The target was a hexosyltransferase from the nematode Panagrolaimus davidi, and the sequence used may be only one domain of it.

Target sequence: MNSLYQFQQNFCPKVEYFMRADEDTVLDVSRFQYWLKKEFNKISKKYDDTVIFGYLYPKNIVLRDPNDRWYVPYETYPNSYYPDYVQGPCYLLPSKAVKAILEEAKKHLHITVDDAFYTGIITNAAGIKVFNGRKYFALKNPLNELNPENQWDRECDENGVPLLFSIVDEDGEIENLSGGYMEGLKKLKGLKDSCQNSNKFY

Starting binder, a 77-residue minibinder: MRTIKLEKEKGNAKAELELELEDDNVAVIRIRLTKDGKKSGQLIFLFAAESEDPEDFLDFAQSFAEELIEDFIEENS

The two are predicted to dock like this:
């Protein structure tokens, strides 16, 4: 996380969007670019590029047990709940939003929970919109059809394009862009077959 | 040049970075840290502005990656 935020506006002029992901994330870039053109560019413009897109995690409780890995003492952050934030594995920002986050973060005492800090506390303080991208970004691999916890209604648009373009490979086999990443990508691209079998209202 | 690999070491930490250009307008960066035998990492995607010249974007992405790995090893060592 900190590494992304060290690449300030000097690196942003040639980059329209940044996407940060955990190493086990699979992204269908073509499908993402489809949604970028169809939806996200308009949303970014609406908020003057001061927006973050990802899996929205609303008002998560701050953990106060010192034995918890994500423990935060009251002295560091006194509120019982974080603001709305986007939880990994994957989230998207226009370059202007990255700049705004970096500028605002300099004014705050850091906490150890990076996602809640940068995408919640800082975005809230800087007036950055936290956009609910739950239909586009998944926290877990939703393509495990044998697990009822992963069976969910996946939306497609009027052209048969799934909304979902980001998943986690829970098998942990994604080591680089050519190996396990490609197997996860094959699964994600195959999702459009379910669109052909669904009743479409869009 | 389709794939660039960079490596930095400081103290007991080693950072490894791979940069790959996917299409003319997307740079994908995987950066990994090994410290005290433990591994971690992240992916960063750079999406070029639509009008950006692909060669200029690749030059930018290479410069970005070189600065990223230097800052990353300093931060984590």
């Amino acid at each position: 996380m900190n590494s992304l935020y060290q690449f300030q506006q000097n690196f942003c002029p040639k980059v329209e969007y940044f996407m940060r992901a955990d190493e086990d994330t699979v992204l269908d870039v073509s499908r993402f670019q489809y949604w970028l053109k169809k939806e996200f560019n308009k949303i970014s413009k609406k908020y003057d590029d001061t927006v973050i897109f990802g899996y929205l995690y609303p008002k998560n409780i701050v953990l106060r047990d010192p034995n918890d890995r994500w423990y935060v003492p009251y002295e560091t952050y006194p509120n019982s709940y974080y603001p709305d934030y986007v939880q990994g594995p994957c989230y998207l920002l226009p370059s202007k939003a990255v700049k705004a986050i970096l500028e605002e973060a300099k004014k705050h005492l850091h906490i150890t929970v990076d996602d809640a800090f940068y995408t919640g506390i800082i975005t809230n303080a800087a007036g950055i919109k936290v956009f609910n991208g739950r239909k586009y970004f998944a926290l877990k691999n939703p393509l495990n059809e044998l697990n009822p916890e992963n069976q969910w209604d996946r939306e497609c648009d009027e052209n048969g394009v799934p909304l979902l373009f980001s998943i986690v490979d829970e098998d942990g086999e994604i080591e680089n862009l050519s190996g396990g990443y490609m197997e996860g990508l094959k699964k994600l691209k195959g999702l459009k077959d379910s669109c052909q079998n669904s009743n479409k209202f869009y | 040049m389709r794939t660039i690999k960079l490596e930095k070491e400081k103290g007991n930490a080693k950072a490894e970075l791979e940069l790959e250009l996917e299409d003319d307008n997307v740079a994908v960066i995987r950066i990994r840290l090994t410290k005290d035998g433990k591994k971690s990492g992240q992916l960063i995607f750079l999406f070029a502005a639509e009008s950006e010249d692909p060669e200029d974007f690749l030059d930018f992405a290479q410069s970005f990656a070189e600065e990223l790995i230097e800052d990353f090893i300093e931060e984590n060592s």

Every statement about binding below is a prediction drawn from a modelled interface; structures and outcomes alike were computed, and none was measured.

The first round tested the substitution of alanine 48 to phenylalanine, in a loop that follows the binder's fourth strand. The Phe48 variant, modelled in complex with the target, was seemingly a stronger binder than the starting design, and it became the new template. Ala48 had only grazed the target's Lys14, Val15 and Glu16, whereas Phe48 packed against Val15. A salt bridge between the binder's Glu52 and the target's Lys14 was lost. The gain probably reflects the larger hydrophobic surface offered to Val15.

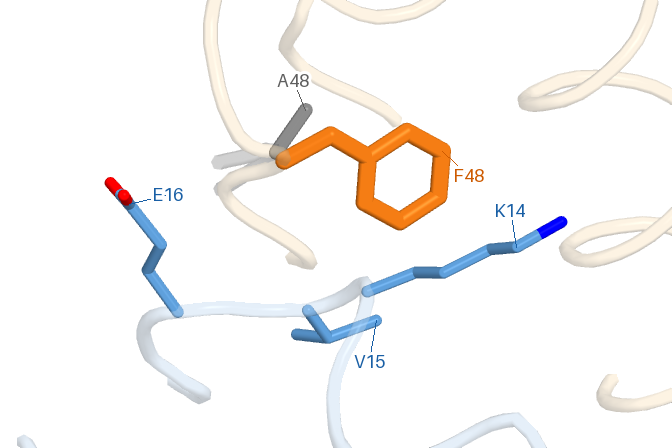
Close-up of alanine 48 to phenylalanine, with target residues Lys14, Val15 and Glu16. Only one of the repeated predictions is pictured each time, with dashes for its possible hydrogen bonds; the description keeps to bonds found in a majority of the models.

The second round combined leucine 6 to phenylalanine, in the first strand, with leucine 43 to valine, in the fourth. When the pair was modelled, the complex with the target was essentially unaffected, and the template stayed as it was. Residue 6 had no lasting contact with the target before or after. Residue 43 kept its backbone hydrogen bonding with the target's Ala21, a link that does not depend on the side chain, which may be why the change mattered so little.

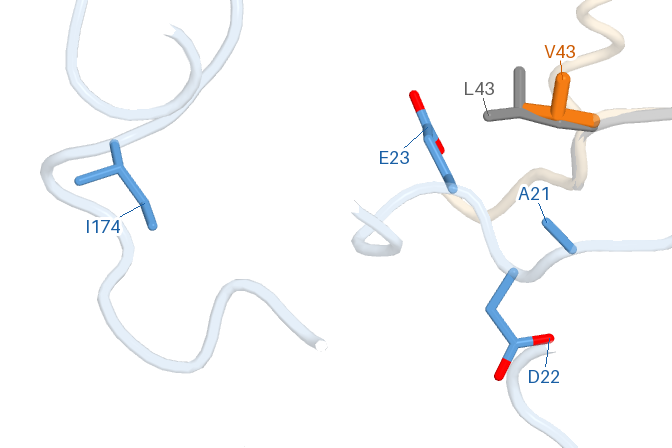
Close-up of leucine 43 to valine, with target residues Ala21, Asp22, Glu23 and Ile174.

The third round changed serine 63 to alanine in the binder's helix. According to the prediction, the Ala63 variant bound the target about as well as the template, which was retained. Neither side chain made a lasting contact with the target, so exchanging a small polar group for a small nonpolar one had little at the interface to disturb.

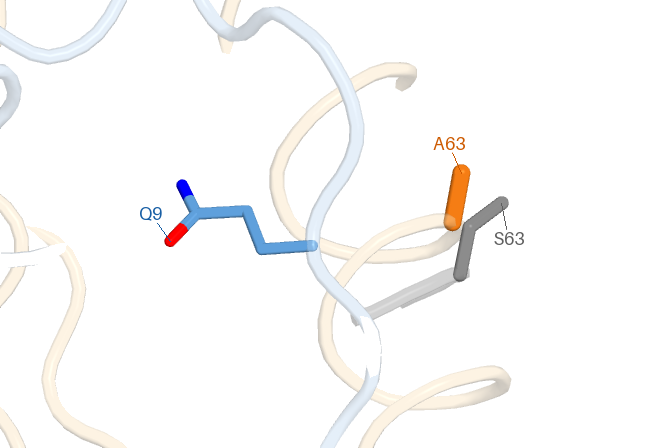
Close-up of serine 63 to alanine, with target residue Gln9.

In the fourth round, glycine 41 to arginine was tried near the beginning of strand 4. The Arg41 variant, modelled with the target, was seemingly a far weaker binder, and it was discarded. Gly41 had lain lightly against the target's Glu23. Arginine's positive charge might have been expected to suit that acidic residue, but the model gave no reliable placement for the new side chain, so its contacts cannot explain the result. Its much greater size is one possible cause.

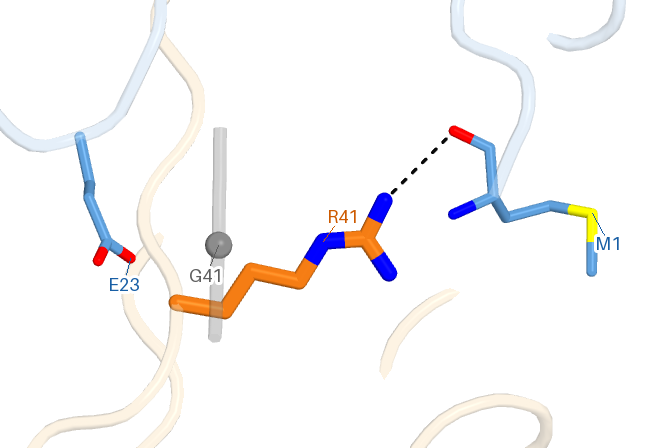
Close-up of glycine 41 to arginine, with target residues Met1 and Glu23.

The fifth round returned to position 43 with leucine 43 to phenylalanine. When this substitution was modelled, the complex was again neither clearly stabilized nor destabilized, and the template was kept. The backbone pairing with Ala21 persisted, and the new ring packed on the target's Glu23. Elsewhere the binder's Asp71 gained contact with Gln6, while Ala49 lost its backbone hydrogen bonding with Lys14. The added contact with Glu23 was perhaps worth little because an aromatic ring cannot neutralize a carboxylate's charge.

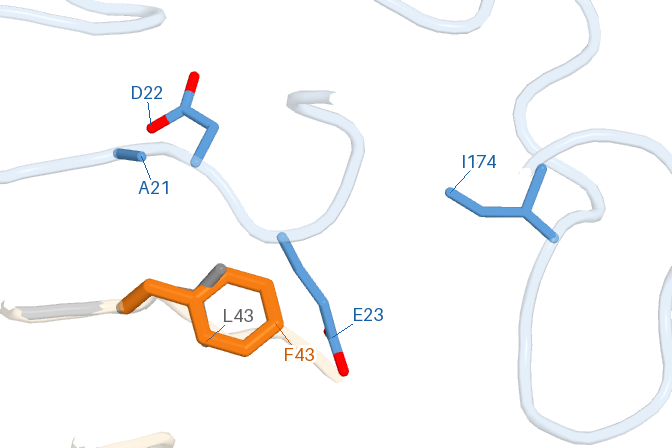
Close-up of leucine 43 to phenylalanine, with target residues Ala21, Asp22, Glu23 and Ile174.

The sixth round replaced glycine 41 with asparagine. According to the prediction, the Asn41 variant bound the target worse than the template, so it was not carried forward. Asn41 made firmer contact with Glu23 than glycine had, but the salt bridge between the binder's Arg32 and that same glutamate disappeared. An uncharged side chain cannot replace that ionic pairing, which probably accounts for at least part of the loss.

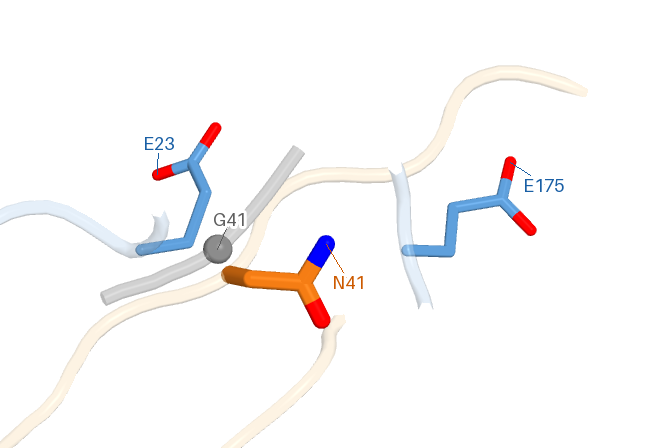
Close-up of glycine 41 to asparagine, with target residues Glu23 and Glu175.

The seventh round joined phenylalanine 48 to tryptophan, in the loop, with phenylalanine 60 to histidine, in the helix. The double variant, modelled in complex with the target, was seemingly a far stronger binder, and it became the template with both substitutions. Phe48 had packed on Val15 alone; Trp48 covered Cys12, Lys14 and Val15. Phe60 had packed on Phe7, Phe11 and Val15, whereas His60 made no lasting contact. New contacts joined Ile29 to Phe7, Arg32 to Glu23 and Gln42 to Leu4, although Leu46 and Phe64 each lost contact with Phe18. The broader aromatic surface at position 48 may have helped, but the two substitutions were not separated, so neither can be given the credit.

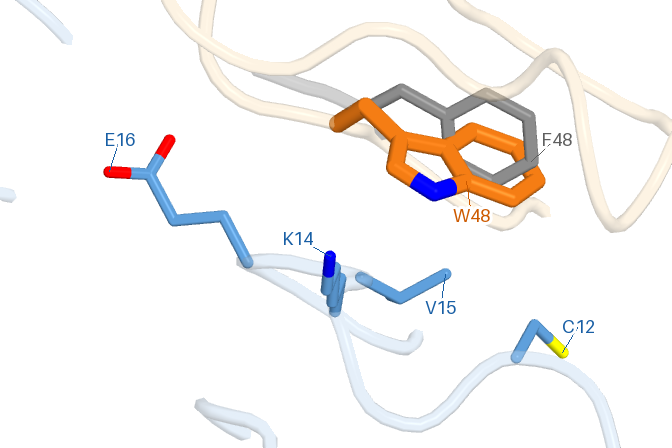
Close-up of phenylalanine 48 to tryptophan, with target residues Cys12, Lys14, Val15 and Glu16.

The eighth round paired glutamine 42 to asparagine, in strand 4, with glutamate 75 to serine, near the end of the helix. When both were modelled, the complex was severely destabilized, and the template was left unchanged. In the template, Gln42 packed on Leu4 and hydrogen-bonded to Arg20, while Glu75 hydrogen-bonded to Ser3 and to the backbone of Met1 and Ser3. Neither replacement could be placed reliably. Both new side chains are shorter, which may have put these partners out of reach, but the round could not show which change did the harm.

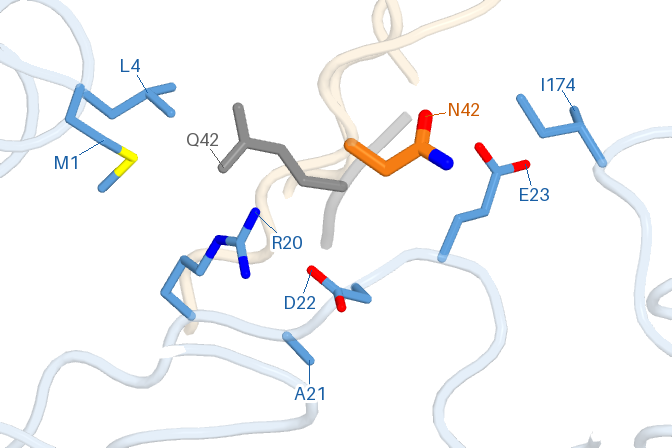
Close-up of glutamine 42 to asparagine, with the variant laid onto the earlier design's pose and target residues Met1, Leu4, Arg20, Ala21, Asp22, Glu23 and Ile174.

In the ninth round, glutamine 42 to valine was tested alone. According to the prediction, the Val42 variant bound the target far worse than the template, and it was rejected. Valine only brushed against Arg20, Ala21 and Glu23; the hydrogen bond to Arg20 and the packing on Leu4 were gone. The salt bridge from Arg30 to Glu23 and Trp48's contact with Cys12 were also lost. Valine's side chain cannot form hydrogen bonds, a likely contributor to the decline.

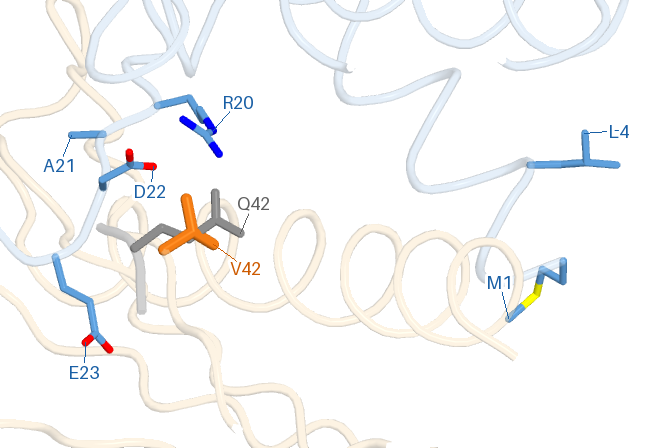
Close-up of glutamine 42 to valine, with target residues Met1, Leu4, Arg20, Ala21, Asp22 and Glu23.

The tenth round changed glutamate 75 to glutamine. The Gln75 variant, modelled with the target, was seemingly a far weaker binder, and the template stood. Glutamine is close to glutamate in size and can still hydrogen-bond, yet the bonds to Met1 and Ser3 vanished and the side chain packed on Gln6 instead. Ile29 also lost Phe7, and Gln42 lost Leu4. The loss of negative charge is the plainest chemical difference and may underlie the result.

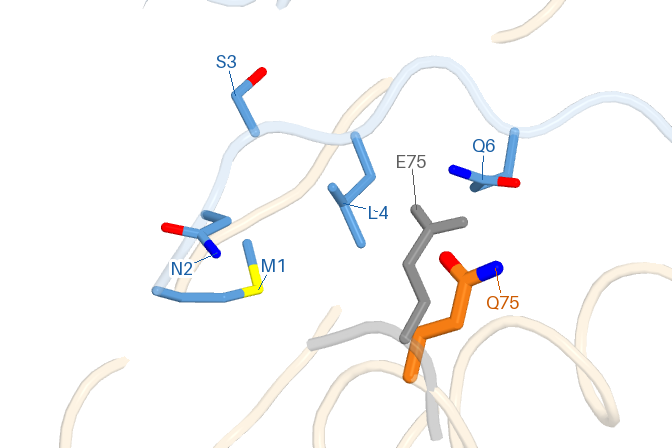
Close-up of glutamate 75 to glutamine, with target residues Met1, Asn2, Ser3, Leu4 and Gln6.

The eleventh round placed leucine at the same position, glutamate 75 to leucine. When it was modelled, the complex was strongly destabilized, and the substitution was dropped. Leu75 made only slight contact with Ser3 and Phe7, and the binder settled in a shifted pose. Gln42 lost its hydrogen bond to Arg20, although Val26 gained packing on Val29 and Leu46 on Phe18. Leucine offers neither charge nor hydrogen bonding, which probably left the polar partners of Glu75 unsatisfied.

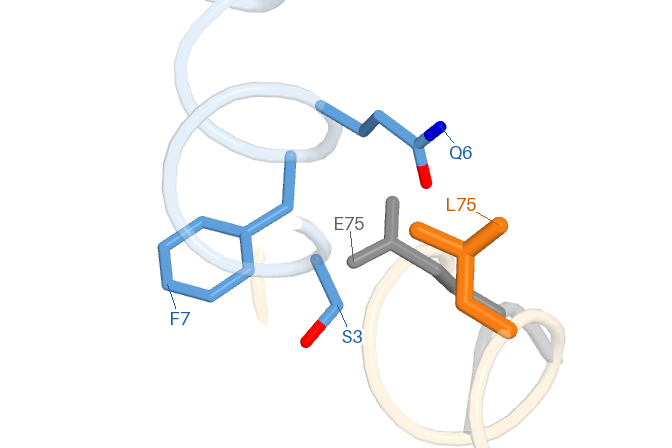
Close-up of glutamate 75 to leucine, with the old binder laid onto the new pose and target residues Ser3, Gln6 and Phe7.

The twelfth round tried lysine 39 to tyrosine in strand 4. According to the prediction, the Tyr39 variant bound the target far worse than the template, which was kept. Lys39 had made no lasting contact, and Tyr39 only skimmed Glu23. Gln42 lost its packing on Leu4, and Leu46 lost Gln8 and Cys12, while Glu52 regained a salt bridge with Lys14. These changes do not clearly explain so large a decline.

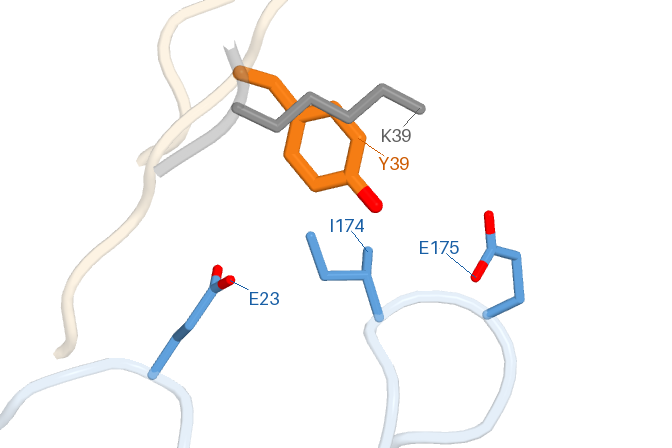
Close-up of lysine 39 to tyrosine, with target residues Glu23, Ile174 and Glu175.

The thirteenth round combined arginine 30 to alanine, in strand 3, with tryptophan 48 to phenylalanine. The double variant, modelled in complex with the target, was seemingly a far weaker binder, and neither change was adopted. Arg30 had formed a salt bridge with Glu23, which alanine could not make. Phe48 still packed on Lys14 and Val15 but no longer reached Cys12. Losing the charge pairing probably hurt, though the share owed to each substitution remains unknown.

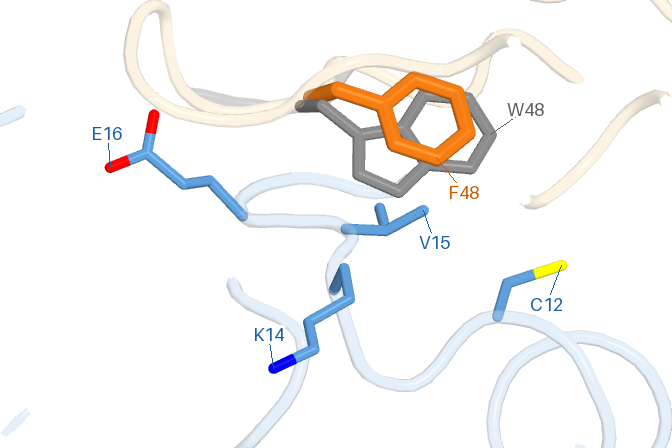
Close-up of tryptophan 48 to phenylalanine, with target residues Cys12, Lys14, Val15 and Glu16.

The fourteenth round made a smaller change, isoleucine 44 to valine in strand 4. When it was modelled, the complex was destabilized, though less drastically than in the round before, and the template remained. Ile44 had packed on Leu4, Phe18 and Arg20; Val44 kept the first two and lost Arg20. The salt bridge between the binder's Glu50 and Lys37 also went. Valine's smaller hydrophobic surface may explain part of the loss.

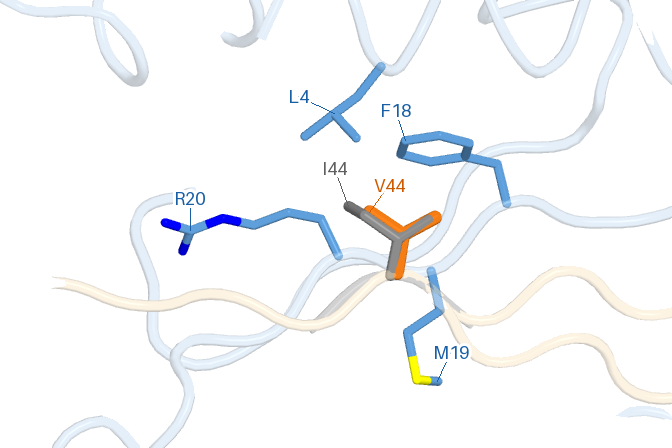
Close-up of isoleucine 44 to valine, with target residues Leu4, Phe18, Met19 and Arg20.

The fifteenth round turned to the loop residue beside Trp48, with alanine 49 to phenylalanine. According to the prediction, the Phe49 variant bound the target worse than the template, so it was set aside. This happened despite added contact: Ala49 had packed only on Glu16, whereas Phe49 also touched Tyr17, Leu36, Lys37 and Asn41, and its backbone hydrogen-bonded to Glu16. Meanwhile Leu46 lost Gln8 and Cys12, and Ile44 lost Arg20. The bulk of the ring may have disturbed these neighbours.

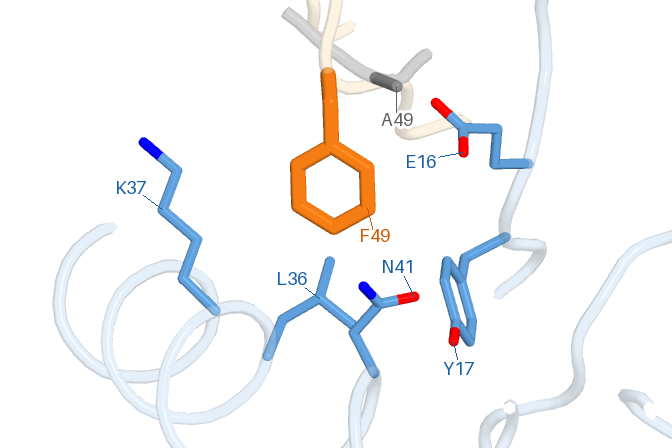
Close-up of alanine 49 to phenylalanine, with target residues Glu16, Tyr17, Leu36, Lys37 and Asn41.

The sixteenth round substituted glutamate 75 to methionine. The Met75 variant, modelled with the target, was seemingly a far weaker binder, and the template was not replaced. Met75 packed on Gln6 but made none of glutamate's hydrogen bonds. Gln42 formed new ones, to Ser3 and the backbone of Met1, yet lost its packing on Leu4. As with leucine, an uncharged, nonpolar side chain was probably a poor substitute here.

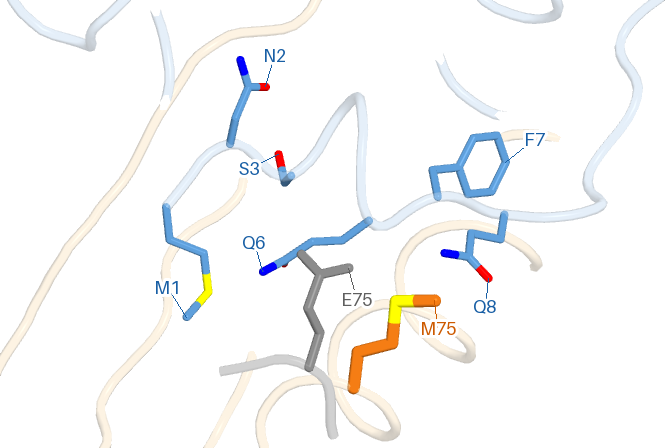
Close-up of glutamate 75 to methionine, with target residues Met1, Asn2, Ser3, Gln6, Phe7 and Gln8.

The best design overall was therefore the one from the seventh round, carrying tryptophan 48 and histidine 60, and it was predicted to bind far better than the starting design.

Final sequence: MRTIKLEKEKGNAKAELELELEDDNVAVIRIRLTKDGKKSGQLIFLFWAESEDPEDFLDHAQSFAEELIEDFIEENS

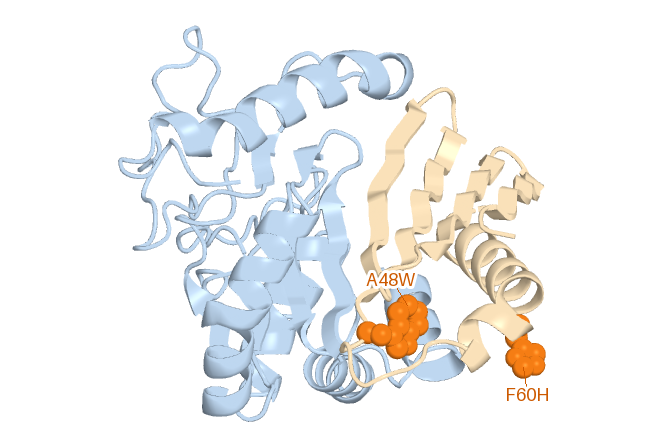
The whole final complex, with the target in pale blue, the binder in pale orange and the side chains that differ from the start as orange spheres.

Taken together, the predictions favor a binder that lays its fourth strand along the target's strand from Glu16 to Glu23, with backbone hydrogen bonding at positions 41, 43, 45 and 47. Within that strand, position 42 calls for glutamine, which can both hydrogen-bond to Arg20 and pack on Leu4, and position 44 for isoleucine rather than valine. Position 41 is best left as glycine, since both larger residues tried there were unfavorable. Position 43 tolerates different hydrophobic side chains, and tyrosine should be avoided at position 39.

In the loop, position 48 favors a large aromatic side chain against Val15 and its neighbours. Phenylalanine improved on alanine by itself; the further preference for tryptophan is less certain, because it arrived together with histidine 60. The adjacent position 49 should stay small.

Near the end of the helix, position 75 wants glutamate, facing Met1 and Ser3. Glutamine, leucine and methionine each failed there alone in the predictions, so neither similar size nor greater hydrophobicity made up for the missing charge. Arginines at positions 30 and 32 suit the acidic Glu23, although the loss of Arg30 was only tested alongside another change. The helix's Phe57, Phe64 and Leu68 supply hydrophobic contacts to Phe7 and nearby residues; they were never varied, so their importance is inferred from the model alone. Above all, added contact is not a sufficient goal: phenylalanine 49 touched more of the target and was still predicted to bind worse.